Researcher: The target is the damage-inducible protein DinB, or possibly one domain of it. The site is mostly helical, with adjoining loops, and the binder is a 65-residue minibinder.

Target sequence: MFRSKNDFITQYRQEGETTLACIRELTDESLTQAITELDRTLGELTWHIVQSLGAFAERAGVSVEGANYSSSMPETKAEILEEAEKVVNNTLAAYEASLTDENLNDDVDFFGHNLAKGALLYSNITHLAHHRGQMTVLMRQADLKVPGIYGPSRDSE

Starting binder: GVMTLEEFKKLVKPADVFDAMFIAMKVKFEIDNTDDPDDKKQLKENYAHVLKQIDIKFPEWKKQQ

Computed backbone of the complex, before any changes:
Amino acid sequence: MFRSKNDFITQYRQEGETTLACIRELTDESLTQAITELDRTLGELTWHIVQSLGAFAERAGVSVEGANYSSSMPETKAEILEEAEKVVNNTLAAYEASLTDENLNDDVDFFGHNLAKGALLYSNITHLAHHRGQMTVLMRQADLKVPGIYGPSRDSE
Amino acid sequence: GVMTLEEFKKLVKPADVFDAMFIAMKVKFEIDNTDDPDDKKQLKENYAHVLKQIDIKFPEWKKQQ
């Protein structure tokens, strides 16, 4: 659970930049990479991450432009990257404008359950890290460079 | 077309409570942007199913069960 606005903003900024770095390495061809034909593709996982960032912000009561919920996955890496840059930048700006140490303790309505805003935002980070881990495995299978995440990668040098 | 409840249960299987949150938010958005009363009724049934999935997957934060 985040109890400090500055701790969350510092973490979220780093997580956003790292995620954008991964998306920049994608190619149109790589978007169909999957472990099996029954599993989500690299493109689908990436788009899920992009849409989830807006969804977590909205559920936290933070108003952010971007109706990612009804949009299908774009056909190109360039379009996915453009939307990812918008959502990362717009959510970060909205969090900086609206979060306080005090309001992190406010309960959000989580579909009839109470959940502290700081706990929801912590889950935003862990959800992102989980799916980005899946993304980097598929990036390796597609022979893409994988940026450093929480430290250097074999490709970051 | 709007998925029937049987189709929705079969094809939409959230892995965790946050995947279920995401799905619930998408279905709620569709409800709010659908005027046809039969489609809206079907979407509301699908929404109720996702809410039940959230209840099931929310055990660690639900202290008063």

How do they meet?

Modeller: The structures and binding effects here all come from evaluating modelled interfaces, with nothing measured. The binder's second helix lies across the target's helices, while its third covers the target loop bearing F110, F111, H113 and L115.

Researcher: What does the candidate with F22S and F58S do?

Modeller: Computed binding goes down sharply, with no reliable pose. Binder F22 lay against target H48, Q51 and S52, and binder F58 against target F110 and H113. Serines probably leave both patches uncovered.

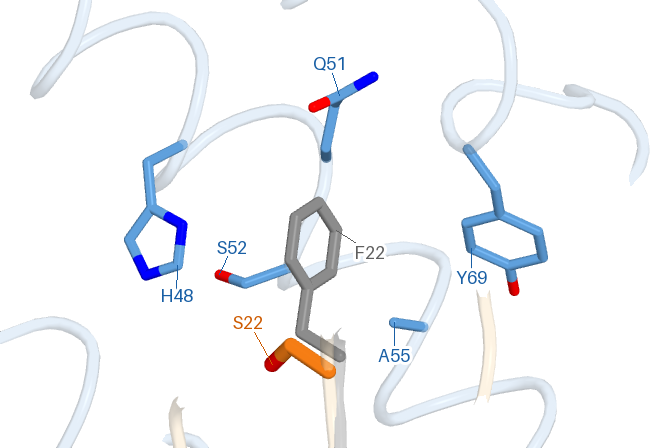
F22S laid onto the earlier pose near target H48, Q51 and S52, with the old side chain gray, the new one orange and target residues blue. Throughout, dashed lines are the polar contacts of just the one model drawn; the discussion ignores those that don't recur across predictions.

Researcher: And D19H, F22Y and Y47F?

Modeller: The calculation strongly disfavors them. Binder D19 hydrogen-bonded to target H127, and histidine may not reproduce that, while tyrosine adds a hydroxyl at 22. Binder Y47 only grazed target F111. The new placement is uncertain, so no cause stands out.

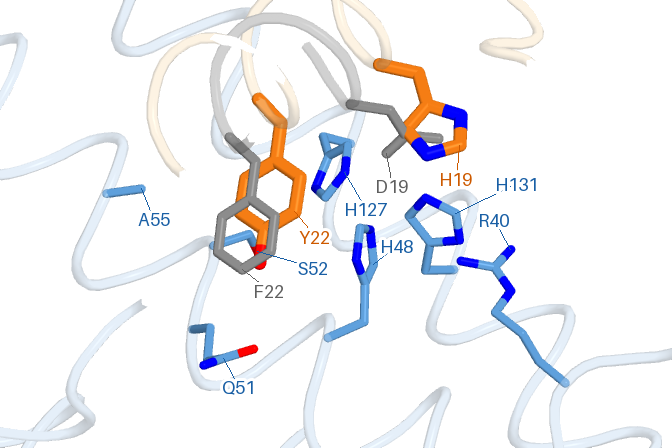
F22Y and D19H near target H48, Q51, S52 and H127.

Researcher: What about F18D, F22R and L51S?

Modeller: That is expected to be a much weaker binder, without a dependable pose. Binder F18 sat against target F56, F110 and S123, and binder L51 against target F111. Swapping these and F22 for charged or polar groups plausibly removes much of the oily contact.

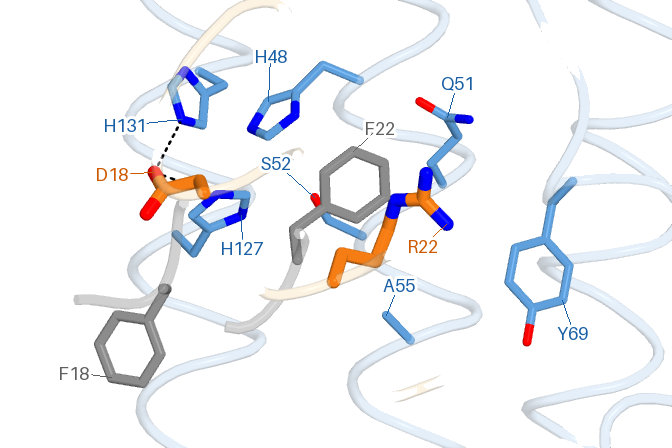
F22R and F18D near target H48, Q51, S52 and H127.

Researcher: How about F18L, M21Q and K62R?

Modeller: Computed binding falls a long way, and the pose is unsettled. Binder M21 nestled among target F56, R59, F110 and F111, largely aromatic surroundings that may suit an amide poorly. Leucine loses the ring at 18, and binder K62 had no lasting contact.

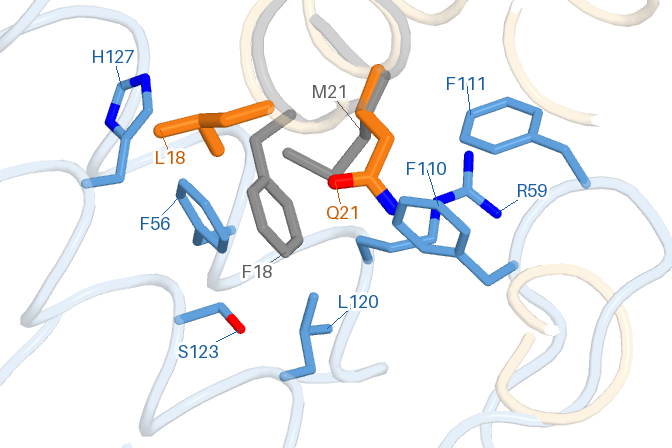
F18L and M21Q laid onto the earlier pose near target F56, R59, F110 and F111.

Researcher: And F22Y with K26Y and F58N?

Modeller: This candidate is heavily disfavored and cannot be placed with confidence. Binder K26 rested on target Y69, where a rigid ring may fit less easily. Asparagine also gives up the ring that binder F58 laid on target F110.

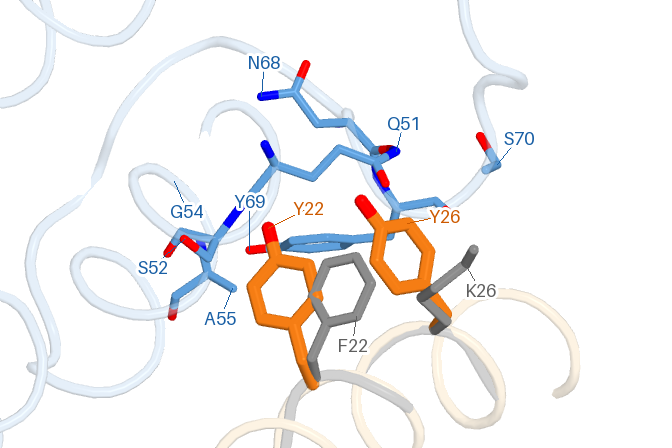
F22Y and K26Y laid onto the earlier pose near target Q51, S52 and Y69.

Researcher: What happens with M21L and D55Q?

Modeller: Computed binding goes down, with no clear pose. Branched leucine may fit between the target's rings less well than flexible methionine. Binder D55 hydrogen-bonded to target H113, so either mutation could matter.

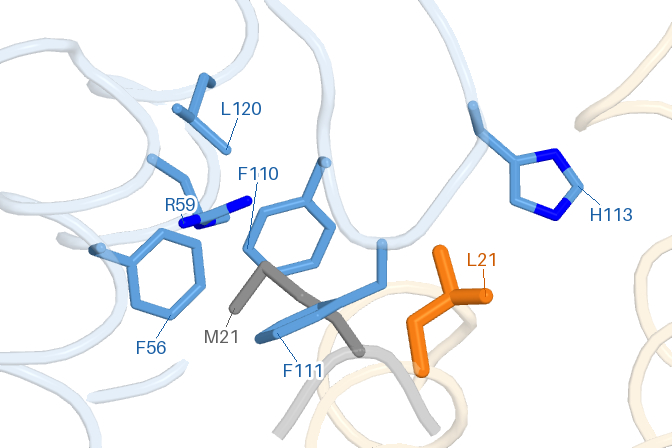
M21L near target F56, R59, F110 and F111.

Researcher: What of K26R, F29K and L51Y?

Modeller: The calculation disfavors them and leaves the pose in doubt. Binder F29 leaned on target S70, and lysine replaces its flat face with a charged chain. Tyrosine at binder 51 might crowd target F111.

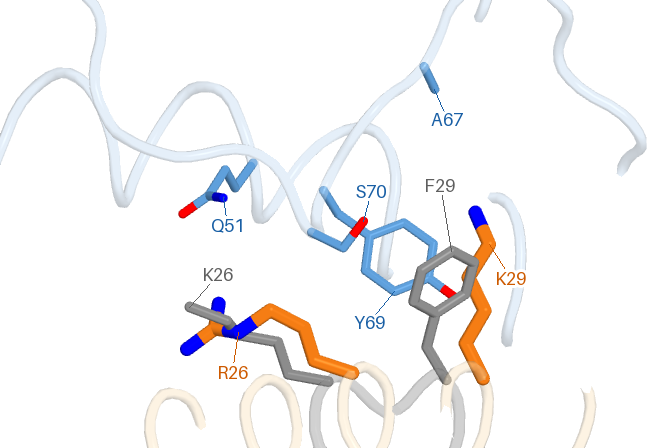
K26R and F29K near target Q51, Y69 and S70.

Researcher: And D19E, F22D and M25Q?

Modeller: A weaker binder is expected, with no trustworthy placement. Binder M25 covered target A55, E58 and Y69. Making both 22 and 25 polar probably costs packing, and the longer acid at 19 may shift the bond to target H127.

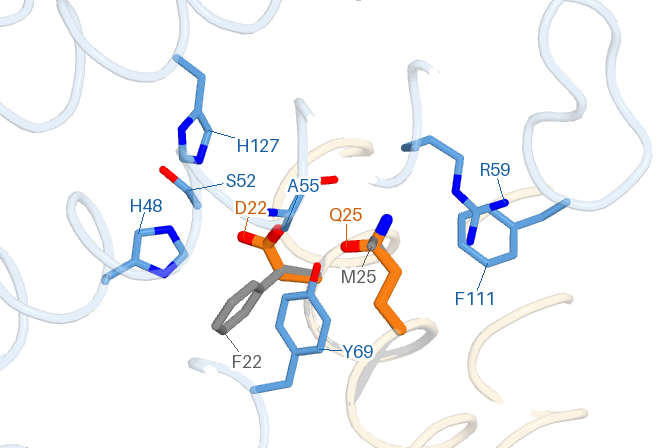
F22D and M25Q laid onto the earlier pose near target H48, S52, A55 and Y69.

Researcher: How do F18M, M21Y and D55W fare?

Modeller: Computed binding drops steeply, and no convincing pose emerges. Binder 18 and 21 both met target F56 and F110, so shape may matter there as well as hydrophobicity. Tryptophan also replaces the acid that bonded to target H113.

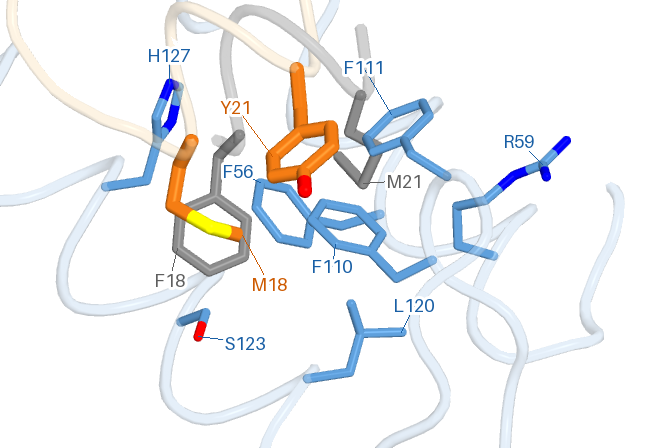
F18M and M21Y near target F56, R59, F110 and F111.

Researcher: What about P37E, Y47F and D55S?

Modeller: Computed binding goes up, and this becomes the current lead, carrying all three mutations. Binder 47 moves from grazing target F111 to packing against it, perhaps helped by losing its hydroxyl. Binder S55 merely brushes target H113, so the old hydrogen bond seems dispensable. Binder 37 stays clear of the target. Y47F also appeared in a losing candidate, and its own share is unknown.

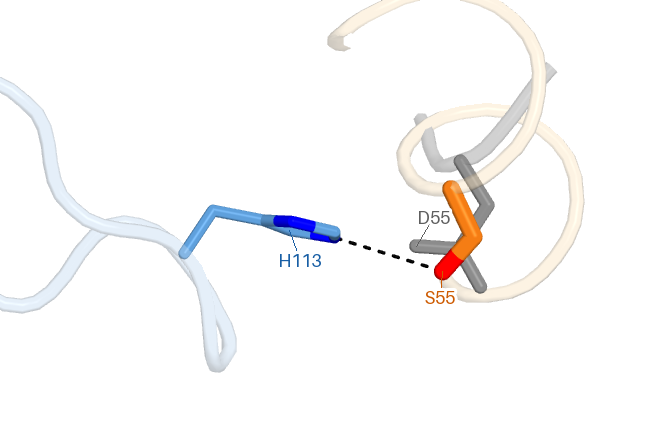
D55S beside target H113.

Researcher: And V2I, V17L and N46Q on the current lead?

Modeller: They are strongly disfavored, with an uncertain pose. Binder V17 touched target F110, while binder V2 and N46 had no persistent contacts. That does not explain so large a loss.

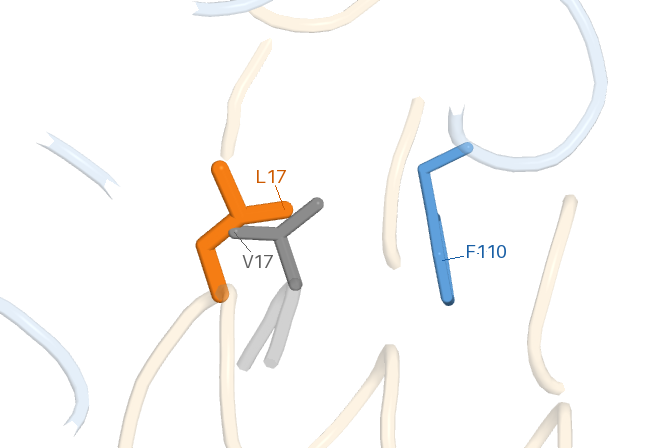
V17L beside target F110.

Researcher: What do K26R and F29H do?

Modeller: The candidate is expected to be a far weaker binder. Binder K26 only skimmed target Q51, Y69 and S70, whereas arginine packs against Y69 and hydrogen-bonds to its backbone. Binder H29 keeps the contact with target S70. The contacts don't account for the drop, and an added hydrogen bond evidently guarantees nothing.

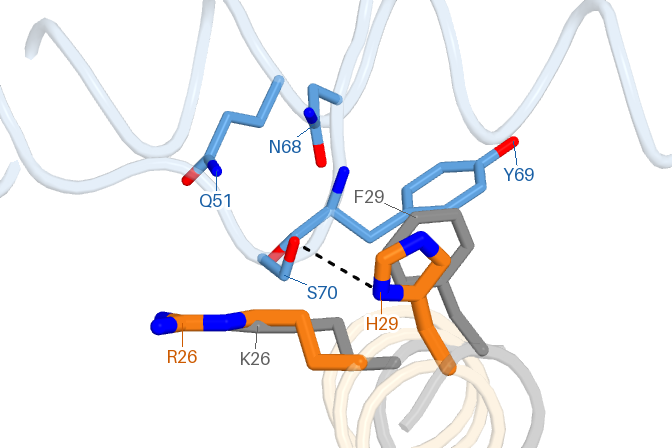
K26R and F29H near target Q51, Y69 and S70.

Researcher: How about F18E, S55H and F58M?

Modeller: Computed binding goes down. Binder E18 leaves target F56, F110 and L120 for T126 and H127, keeping S123 and hydrogen-bonding to T126. Binder 17 and 58 lose target F110, and binder M21 loses target R59 and F111. Binder H55 and D19 gain hydrogen bonds to target H113 and H131 respectively, but these apparently cannot repay the lost aromatic packing.

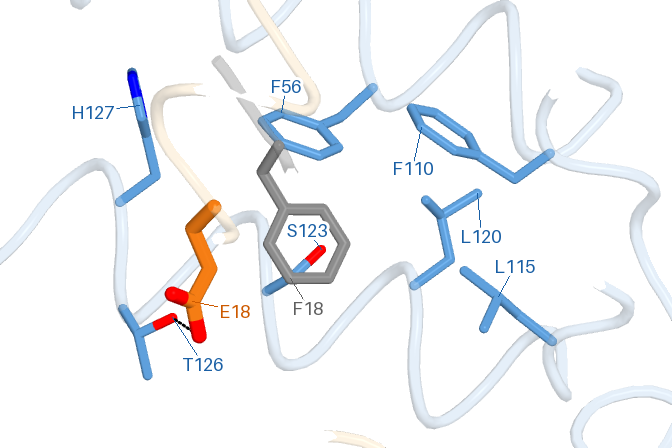
F18E near target F56, F110, S123, T126 and H127.

Researcher: And F18Y with F29N?

Modeller: The calculation disfavors this pair by a wide margin and gives no firm pose. A hydroxyl at binder 18 may be hard to accommodate beside target F56, F110 and L120, though losing the ring against target S70 could also contribute.

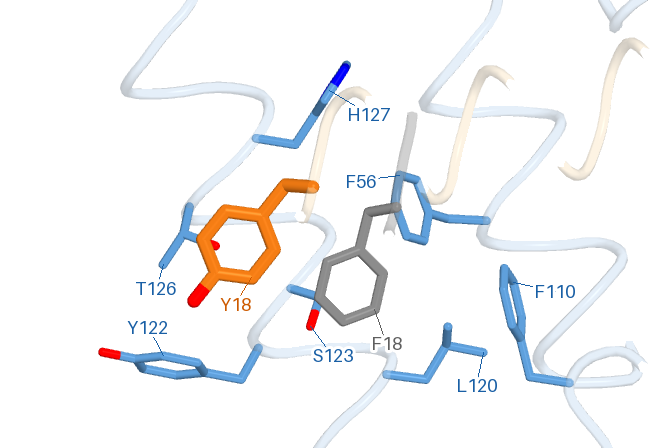
F18Y near target F56, F110, L120 and S123.

Researcher: What about A15M and F22I?

Modeller: This is expected to be a stronger binder, and both mutations enter the current lead. Binder F22 was touching target H48, Q51 and A55, while isoleucine settles against S52. Binder M25 loses a contact with target F111. A compact nonpolar group may suit 22, where the polar and charged replacements were all in losing candidates. Binder 15 makes no stable contact, but an indirect effect remains possible.

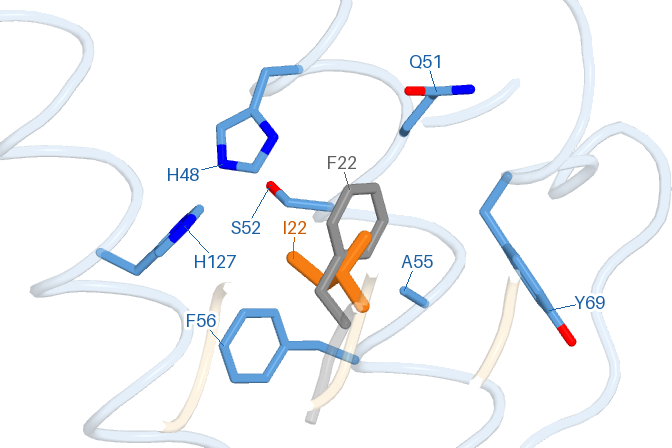
F22I near target H48, Q51, S52 and A55.

Researcher: And L5M with D16E?

Modeller: Computed binding decreases. Binder 5 stays off the target, while binder 16 newly hydrogen-bonds to target H127 and binder D19 gains a salt bridge with target R40. However, binder K26 loses target Y69 and binder W61 loses target L115. Those losses may outweigh the gains.

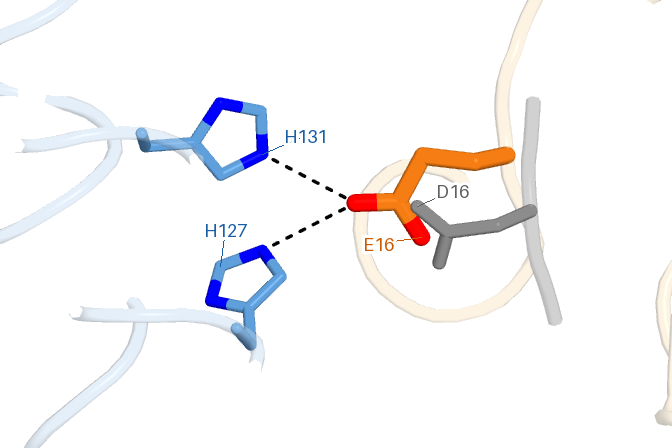
D16E near target H127 and H131.

Researcher: What do V17L, I23Q and D39E do?

Modeller: The calculation favors them, and all three join the current lead. Binder 17 still packs against target F110, and binder 23 and 39 remain without steady contacts. Binder M25 gains target R59, and binder S55 hydrogen-bonds to target H113, suggesting an adjusted fit. V17L was also in a heavily disfavored candidate, so it cannot take the credit alone.

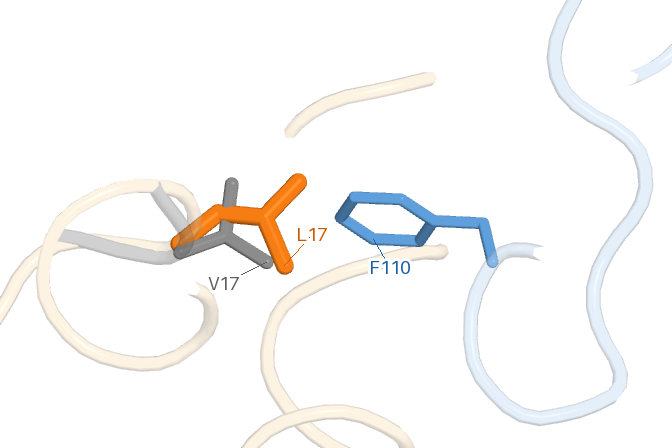
V17L beside target F110.

Researcher: Which design is best overall?

Modeller: That candidate, which carries A15M, V17L, F22I, I23Q, P37E, D39E, Y47F and D55S. It is predicted to bind far better than the start, with a confidently modelled interface.

Final binder: GVMTLEEFKKLVKPMDLFDAMIQAMKVKFEIDNTDDEDEKKQLKENFAHVLKQISIKFPEWKKQQ

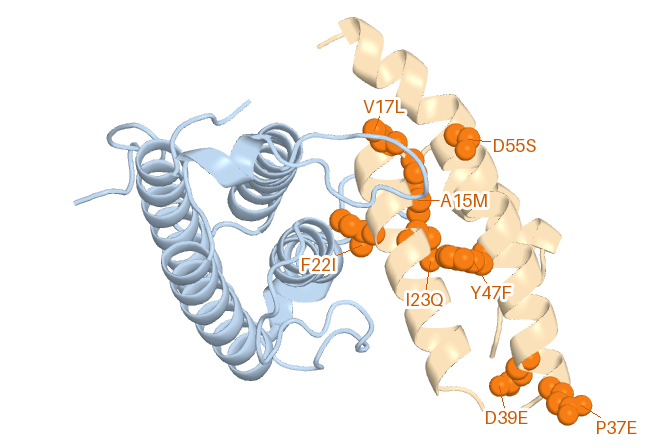
The final complex, with the target pale blue, the binder pale orange and side chains that differ from the start as orange spheres.

Researcher: So what does this target want from a binder?

Modeller: The predictions favor a nonpolar core around target F56, F110 and F111. That means phenylalanine at binder 18 and methionine at 21, flanked by L17, A24, L51 and I54. They favor compact isoleucine at binder 22 against target S52 and A55, and methionine at 25 reaching target Y69. Binder F29 covers target S70, and binder F58 and W61 cover the loop around target L115.

The favored design adds polar contacts from binder D19 to target H48 and H127, from binder K26 to target Q51, and from binder S55 to target H113. The predictions argue against polar or charged groups at binder 18, 21 and 22, against replacing the rings at 29 and 58, and against trading packing for hydrogen bonds. Because mutations always came in groups, each preference is an inference.